Nanobody mutations against a thiamine-binding protein domain

The target is a thiamine-binding protein domain-containing protein from Thermotogota.

Target sequence: MPKVTVSIKVIPAVEDGRLHEVIDRAIEKISSWGMKYEVGPSNTTVEGEFEEIMDRVKELVRYLEQFAKRFVLQLDIDYKVGGITIEEKVSKYR

Starting nanobody, numbered sequentially along the chain: EVQLVESGGGVVQPGGSLRLSCVASRILGYNSLMAWYRQTPGNQRDWLATISGSGYTTYADSVKGRFTVSRDNAKNTVYLQMNSLRPEDTALYYCRDLRRPYWGQGTLVTVSS

The predicted pose of the binder on its target:
């Protein structure tokens, strides 16, 4: 299956002092997926097969329930027939 | 740029213990999110444990109860205490700042009689 990228932004509805900790738990969970990922200033981008990423996003939602009663999860799905990678999107800027 | 140097690996018998160290070249910020991984030949790196700047820790099921991650911010160092080691723990061990995805050279742990 060709690879796609999904950028994940977690916006927890918590007090400012806890925002950082909930986001840390999200990054930690994403890092455990065994996929290439990159933490940006506003979101974390993962690279992988579309169906697997979407299954992992569901897992992330269930994991985050433990730390926040309410949150917004924004997904930016960059889907290209034949695939697209993080490397392709950023290499000329590096 | 932050560079990370892992050390403390070696050869140990099953049931033994080792403590790995990961020294950062710059002060690790309060928002740093540090993690340990390991890799066997031909496989991707497996996540083991994470520690936040405030000291919260999490562990993979495979090492929970045997491995303990800790940090000493004054020394810019993260530790992995590994107890009850098994042959399947043989691997190259890496530390990483999850917010800044740089890899170090790793430190080799071999568990064999």
């Amino acid at each position: 299956m060709p690879k796609v990228t999904v950028s994940i932004k977690v916006i927890p509805a918590v007090e400012d002092g806890r925002l950082h900790e909930v986001i840390d738990r999200a990054i930690e969970k994403i890092s455990s997926w065994g996929m290439k990922y990159e933490v940006g200033p506003s979101n974390t981008t993962v690279e992988g097969e579309f169906e697997e990423i979407m299954d992992r996003v569901k897992e992330l939602v269930r994991y985050l329930e433990q730390f926040a009663k309410r949150f917004v999860l924004q997904l930016d799905i960059d889907y290209k027939v034949g695939g697209i990678t993080i490397e392709e999107k950023v290499s000329k800027y590096r | 740029e932050v560079q990370l140097v892992e050390s403390g690996g070696g050869v140990v018998q099953p049931g033994g213990s080792l403590r790995l160290s990961c020294v950062a070249s710059r002060i690790l910020g309060y928002n740093s999110l540090m993690a340990w991984y390991r890799q066997t030949p031909g496989n991707q790196r497996d996540w083991l444990a994470t520690i936040s700047g405030s000291g919260y820790t999490t562990y993979a099921d495979s090492v929970k109860g045997r491995f303990t991650v800790s940090r000493d911010n004054a020394k810019n160092t993260v530790y992995l205490q590994m107890n009850s080691l098994r042959p399947e723990d043989t691997a190259l061990y890496y530390c990483r700042d999850l917010r800044r995805p740089y890899w170090g050279q790793g430190t080799l742990v071999t568990v064999s009689s």

All structures and outcomes here are computed predictions, and none comes from a binding measurement.

1. Q: What happens when the binder changes from R to G at position 99, in CDR3? A: The mutant scores below the parent (the best design to date, here the starting nanobody). Glycine removes a long, charged side chain, but neither version docks reliably, so no particular contact can be blamed.

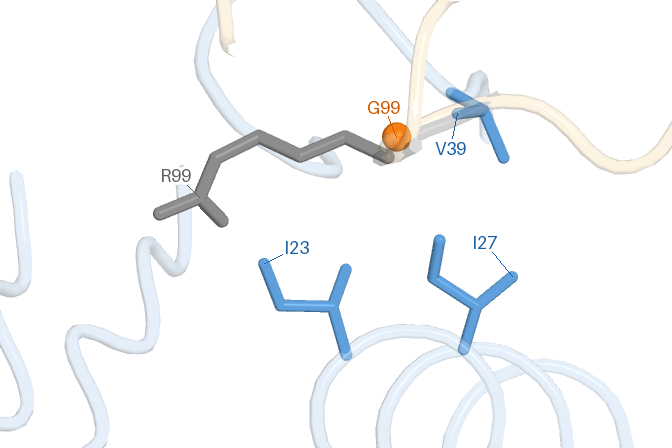
R to G at position 99 near target I23, I27 and V39, with the parent overlaid on the mutant's pose, the old side chain gray, the new one orange and target residues blue. Dashes in these pictures mark polar contacts in a single prediction; the text follows the consensus of the predictions, so the two can differ.

2. Q: How does R to T at position 99 compare? A: It also scores below the parent. The placement remains uncertain, though the two results suggest that a short residue is a poor substitute for arginine here.

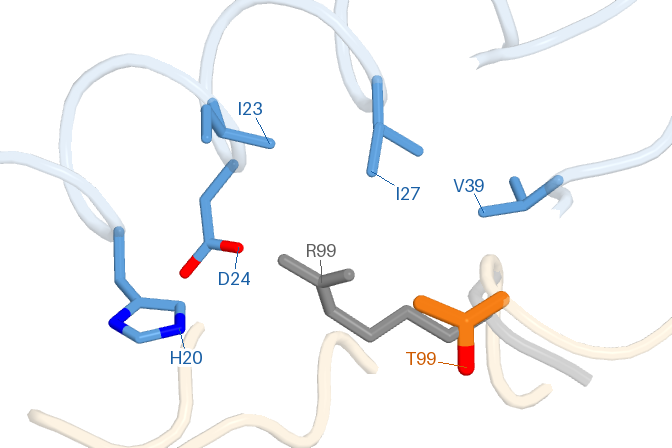
R to T at position 99, with target H20, I23, D24, I27 and V39.

3. Q: What does L to T at position 33, in CDR1, do? A: This mutant scores below the parent. Threonine is smaller and more polar than leucine, but with no dependable model of either complex, contacts cannot explain the drop.

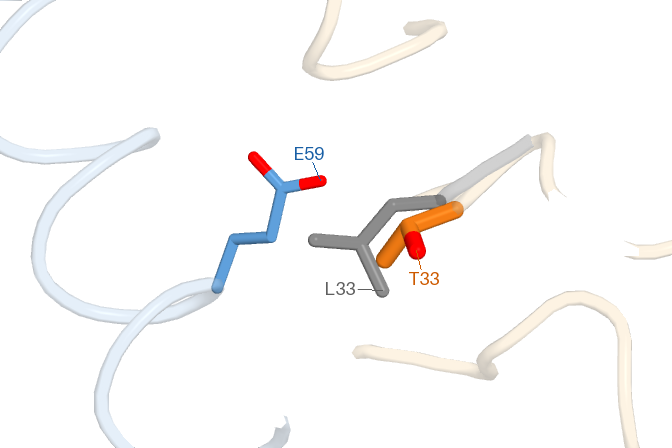
L to T at position 33 near target E59, with the parent overlaid on the mutant's pose.

4. Q: What follows from R to A at position 96, in CDR3? A: The mutant scores about level with the parent, which is kept. Both dock uncertainly, so the tie says little about what binder R96 might contribute in a settled complex.

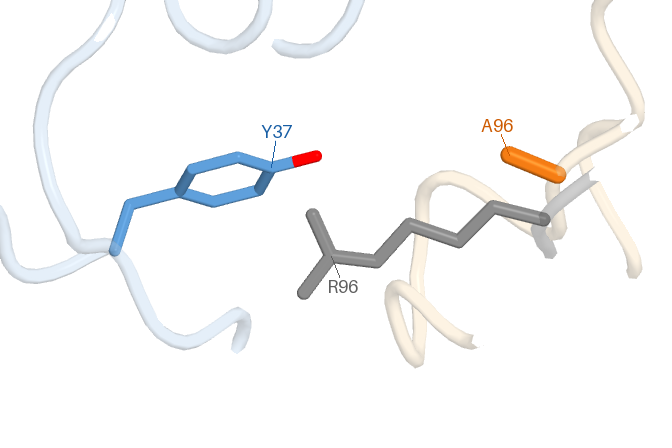
R to A at position 96, with target Y37.

5. Q: How does T to S at position 58, in CDR2, fare? A: It scores above the parent and takes its place. A credible binding arrangement now appears, with binder S58 hydrogen bonding to E28 on a target helix. Serine keeps threonine's hydroxyl and drops its methyl group, which may let the hydroxyl approach the carboxylate more easily.

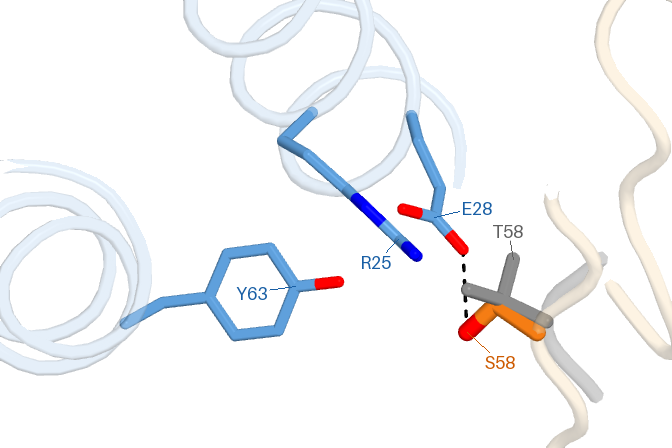
T to S at position 58, with target R25, E28 and Y63.

6. Q: What about S to L at position 58? A: The mutant scores far below the parent, and its docking is unreliable. Leucine cannot make serine's hydrogen bond to target E28, and it probably brings unwelcome hydrophobic bulk to a charged patch.

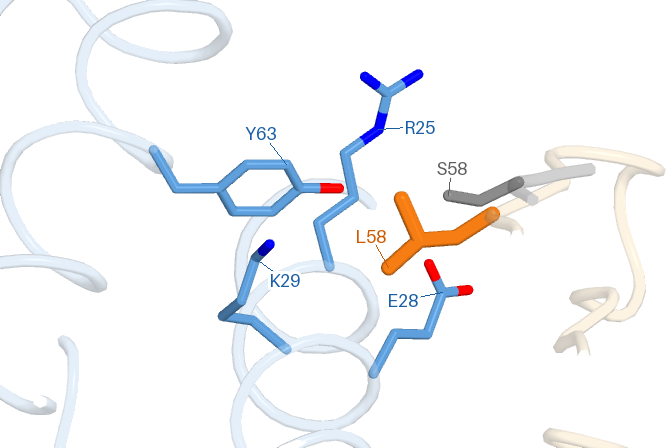
S to L at position 58, with target R25, E28, K29 and Y63.

7. Q: And S to I at position 58? A: This too scores far below the parent. The bond to target E28 goes, along with any clear placement. Isoleucine branches close to the backbone, as threonine does, so the position seems to favor a hydroxyl on a small, unbranched side chain.

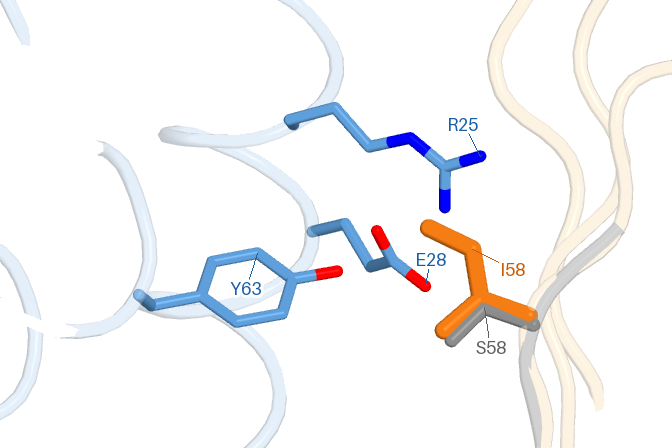
S to I at position 58, overlaid on the parent's pose, with target R25, E28 and Y63.

8. Q: What is the effect of T to G at position 57, in CDR2? A: The mutant scores below the parent. Binder T57 only grazes target R25, yet the glycine version has no well-defined docking. So light a contact hardly explains this; glycine may instead loosen the backbone next to binder S58.

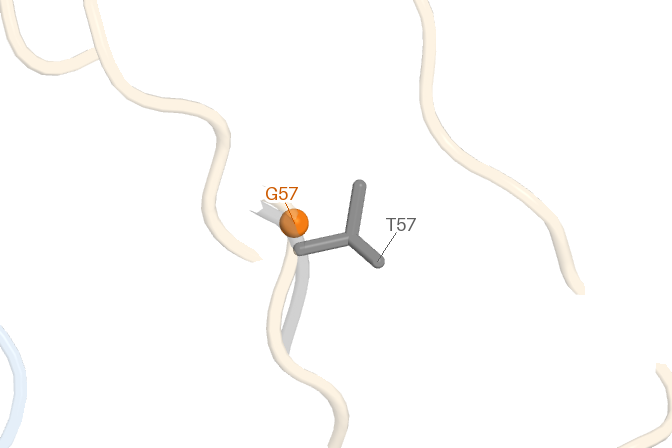
T to G at position 57, with no target residue near enough to draw.

9. Q: Where does L to R at position 33 leave the design? A: It scores far below the parent. Binder L33 rests against D24 and I27 on the target helix, whereas the arginine mutant cannot be placed with confidence. Although arginine could in principle pair with aspartate, this result and the earlier threonine suggest that leucine's nonpolar shape matters more.

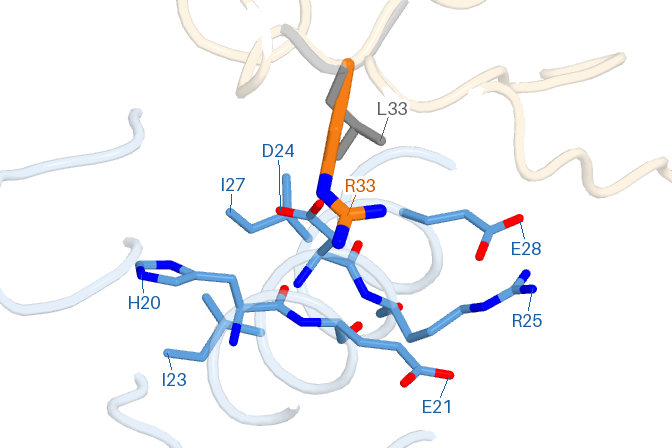
L to R at position 33, overlaid on the parent's pose, with nearby target residues including D24, I27 and E28.

10. Q: What comes of R to Y at position 99? A: The mutant scores above the parent and is carried forward. Binder R99 forms a salt bridge with target D24 and lies against target I27 and V39. Tyrosine keeps both hydrophobic contacts and hydrogen bonds to D24 instead. Elsewhere, binder T50 gains a hydrogen bond to target E28, and binder P101 replaces R96 against target Y37. Arginine and tyrosine both have the reach that glycine and threonine lack, and the ring probably suits the hydrophobic pair better.

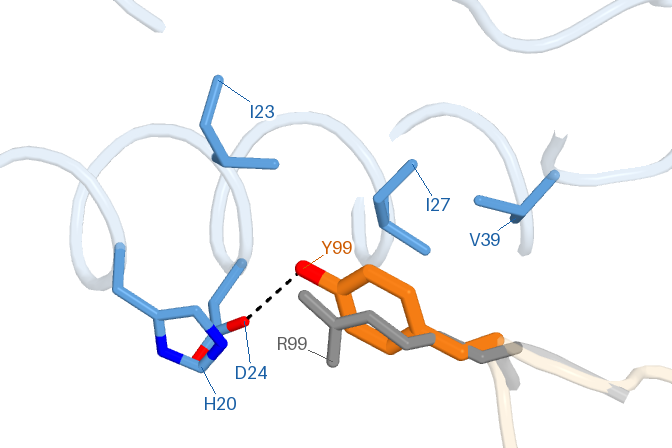
R to Y at position 99, with target H20, I23, D24, I27 and V39.

11. Q: How does the design respond to T to R at position 50, in CDR2? A: It scores below the parent. Arginine stays against target E28 and turns threonine's hydrogen bond into a salt bridge, while binder L33 and Y99 gain contacts with target E28 and I23, respectively. However, binder Y37 loses its hydrogen bonds to the side chain and backbone of target S31, and binder W47 leaves target E28. The longer residue seems to win its charge pair at the expense of the surrounding fit.

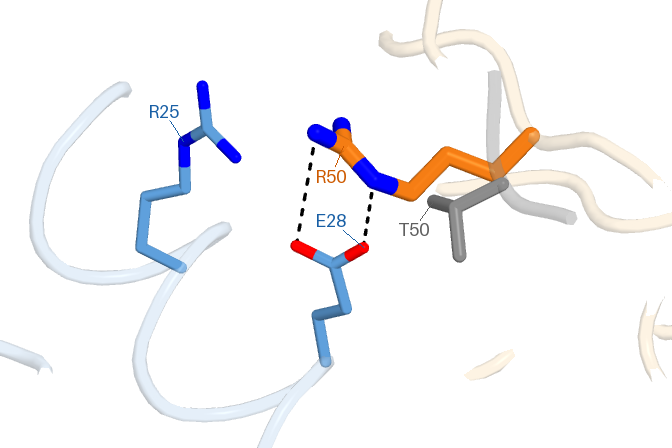
T to R at position 50, with target R25 and E28.

12. Q: What results from N to Q at position 31, in CDR1? A: The two designs score about the same, and the parent stays. Either amide just brushes target H20, suggesting a peripheral position. Binder W47 loses its contact with target E28 at no evident cost.

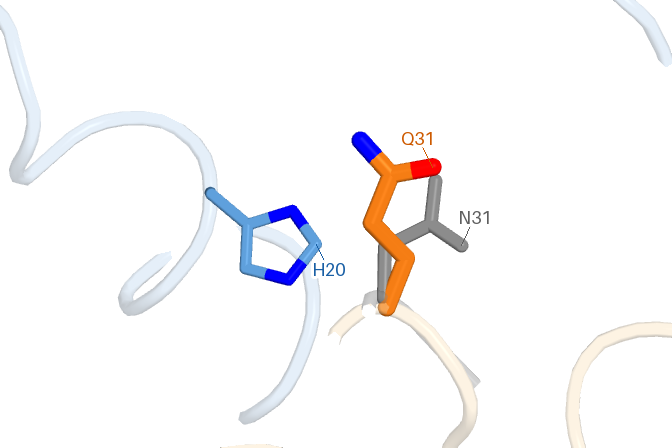
N to Q at position 31, with target H20.

13. Q: How does L to M at position 98, in CDR3, turn out? A: The mutant scores far below the parent, and its placement becomes doubtful. Binder L98 sits against target S31 and makes a backbone hydrogen bond to Y37 on a target strand. Methionine is also hydrophobic but is unbranched and more flexible, so leucine's shape may be what holds that backbone in position.

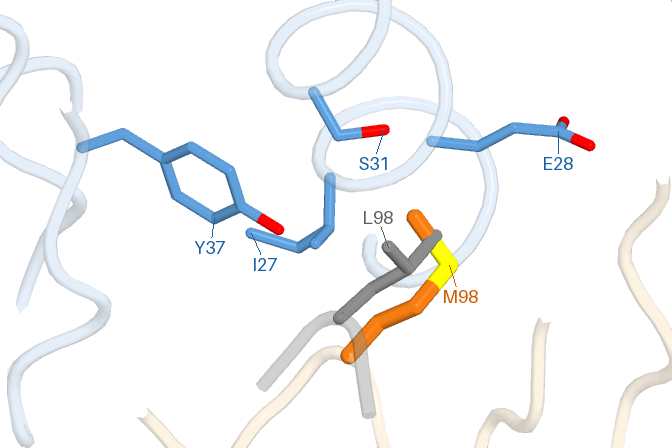
L to M at position 98, with target I27, E28, S31 and Y37.

14. Q: What does T to I at position 50 bring? A: It scores far below the parent, with no trustworthy docking. Isoleucine keeps threonine's branching but is larger and has no hydroxyl to offer target E28. Taken with the arginine mutant, this suggests that the position suits a residue that is both small and polar.

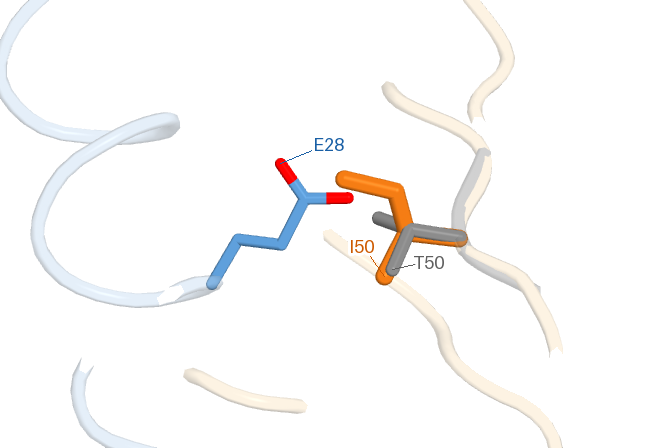
T to I at position 50, overlaid on the parent's pose, with target E28.

15. Q: How does L to R at position 98 perform? A: This mutant scores far below the parent. The model no longer settles on an arrangement, so leucine's contacts with target S31 and Y37 have no clear counterpart. Since uncharged methionine fares badly too, shape is a likelier common cause than charge.

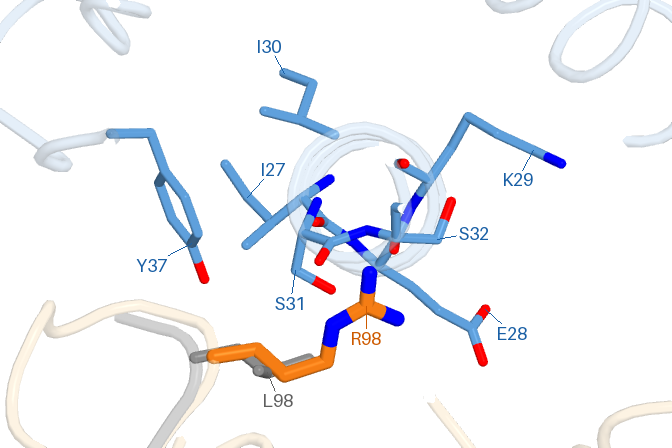
L to R at position 98, overlaid on the parent's pose, with nearby target residues including I27, E28, S31 and Y37.

16. Q: What happens with Y to W at position 56, in CDR2? A: The mutant scores above the parent and replaces it. Tyrosine lies against target R25 alone, while tryptophan spreads across D24, R25 and E28. The broader ring probably helps by covering the nonpolar stems of these charged side chains. Binder R96 returns to target Y37 in place of P101. Binder W47 loses contact with target E28, and binder T50 loses its hydrogen bond to that residue, so this bond appears dispensable here.

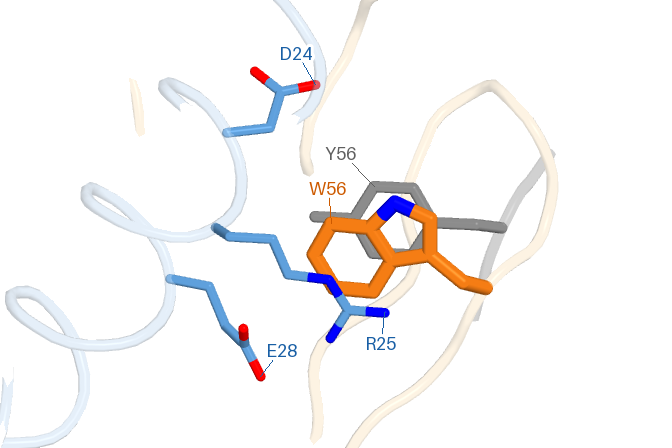
Y to W at position 56, with target D24, R25 and E28.

17. Q: What is the result of S to P at position 58? A: It scores below the parent. Proline only skims target E28 and cannot donate serine's hydrogen bond. Binder L33 and L98 gain contacts with E28, and binder T50 bonds to it again. Meanwhile, binder Y37 loses its bond to the target S31 backbone, binder W47 leaves target S32, and binder R96 leaves target Y37. Compactness without a hydroxyl seems insufficient at this position.

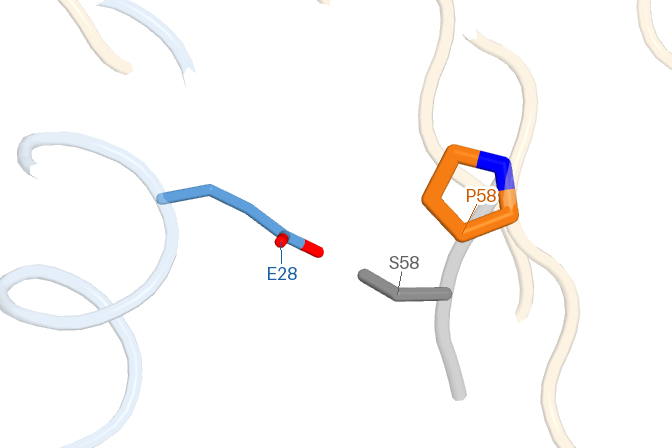
S to P at position 58, with target E28.

The best design overall is mutant 16, which carries T to S at position 58, R to Y at position 99 and Y to W at position 56. It scores far above the starting nanobody, although confidence in its predicted interface is only moderate.

Final sequence: EVQLVESGGGVVQPGGSLRLSCVASRILGYNSLMAWYRQTPGNQRDWLATISGSGWTSYADSVKGRFTVSRDNAKNTVYLQMNSLRPEDTALYYCRDLYRPYWGQGTLVTVSS

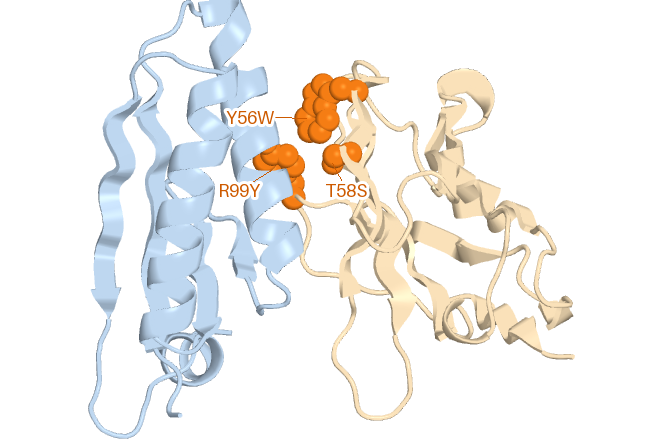
The whole final complex, with the target pale blue, the binder pale orange and the side chains that differ from the start as orange spheres.

For this target, the predictions favor a binder that covers the helix face from D24 to S32 and reaches the strand residues Y37 and V39. In the binder's CDR2, they favor a broad aromatic ring at 56, a small, unbranched hydroxyl side chain at 58 to bond with target E28, and a small polar residue at 50 beside that same glutamate. In CDR3, tyrosine at 99 serves both target D24 and the hydrophobic pair I27 and V39. Leucine is preferred at binder position 33, against target D24 and I27, and at 98, against target S31 with a backbone bond to target Y37.

The modelled interface also includes binder R96 against target Y37, and three framework residues that no mutant tests: binder Y37 bonds to the target S31 backbone, binder W47 meets target S32, and binder Q44 meets the target loop at G34.

The predictions argue against bulky hydrophobic residues at binder positions 50 and 58, proline at 58, glycine at 57, short residues at 99, and replacing either leucine. They also discourage adding arginine simply because the target helix has acidic residues, since it scores below the parent at 33, 50 and 98, even where it forms a salt bridge.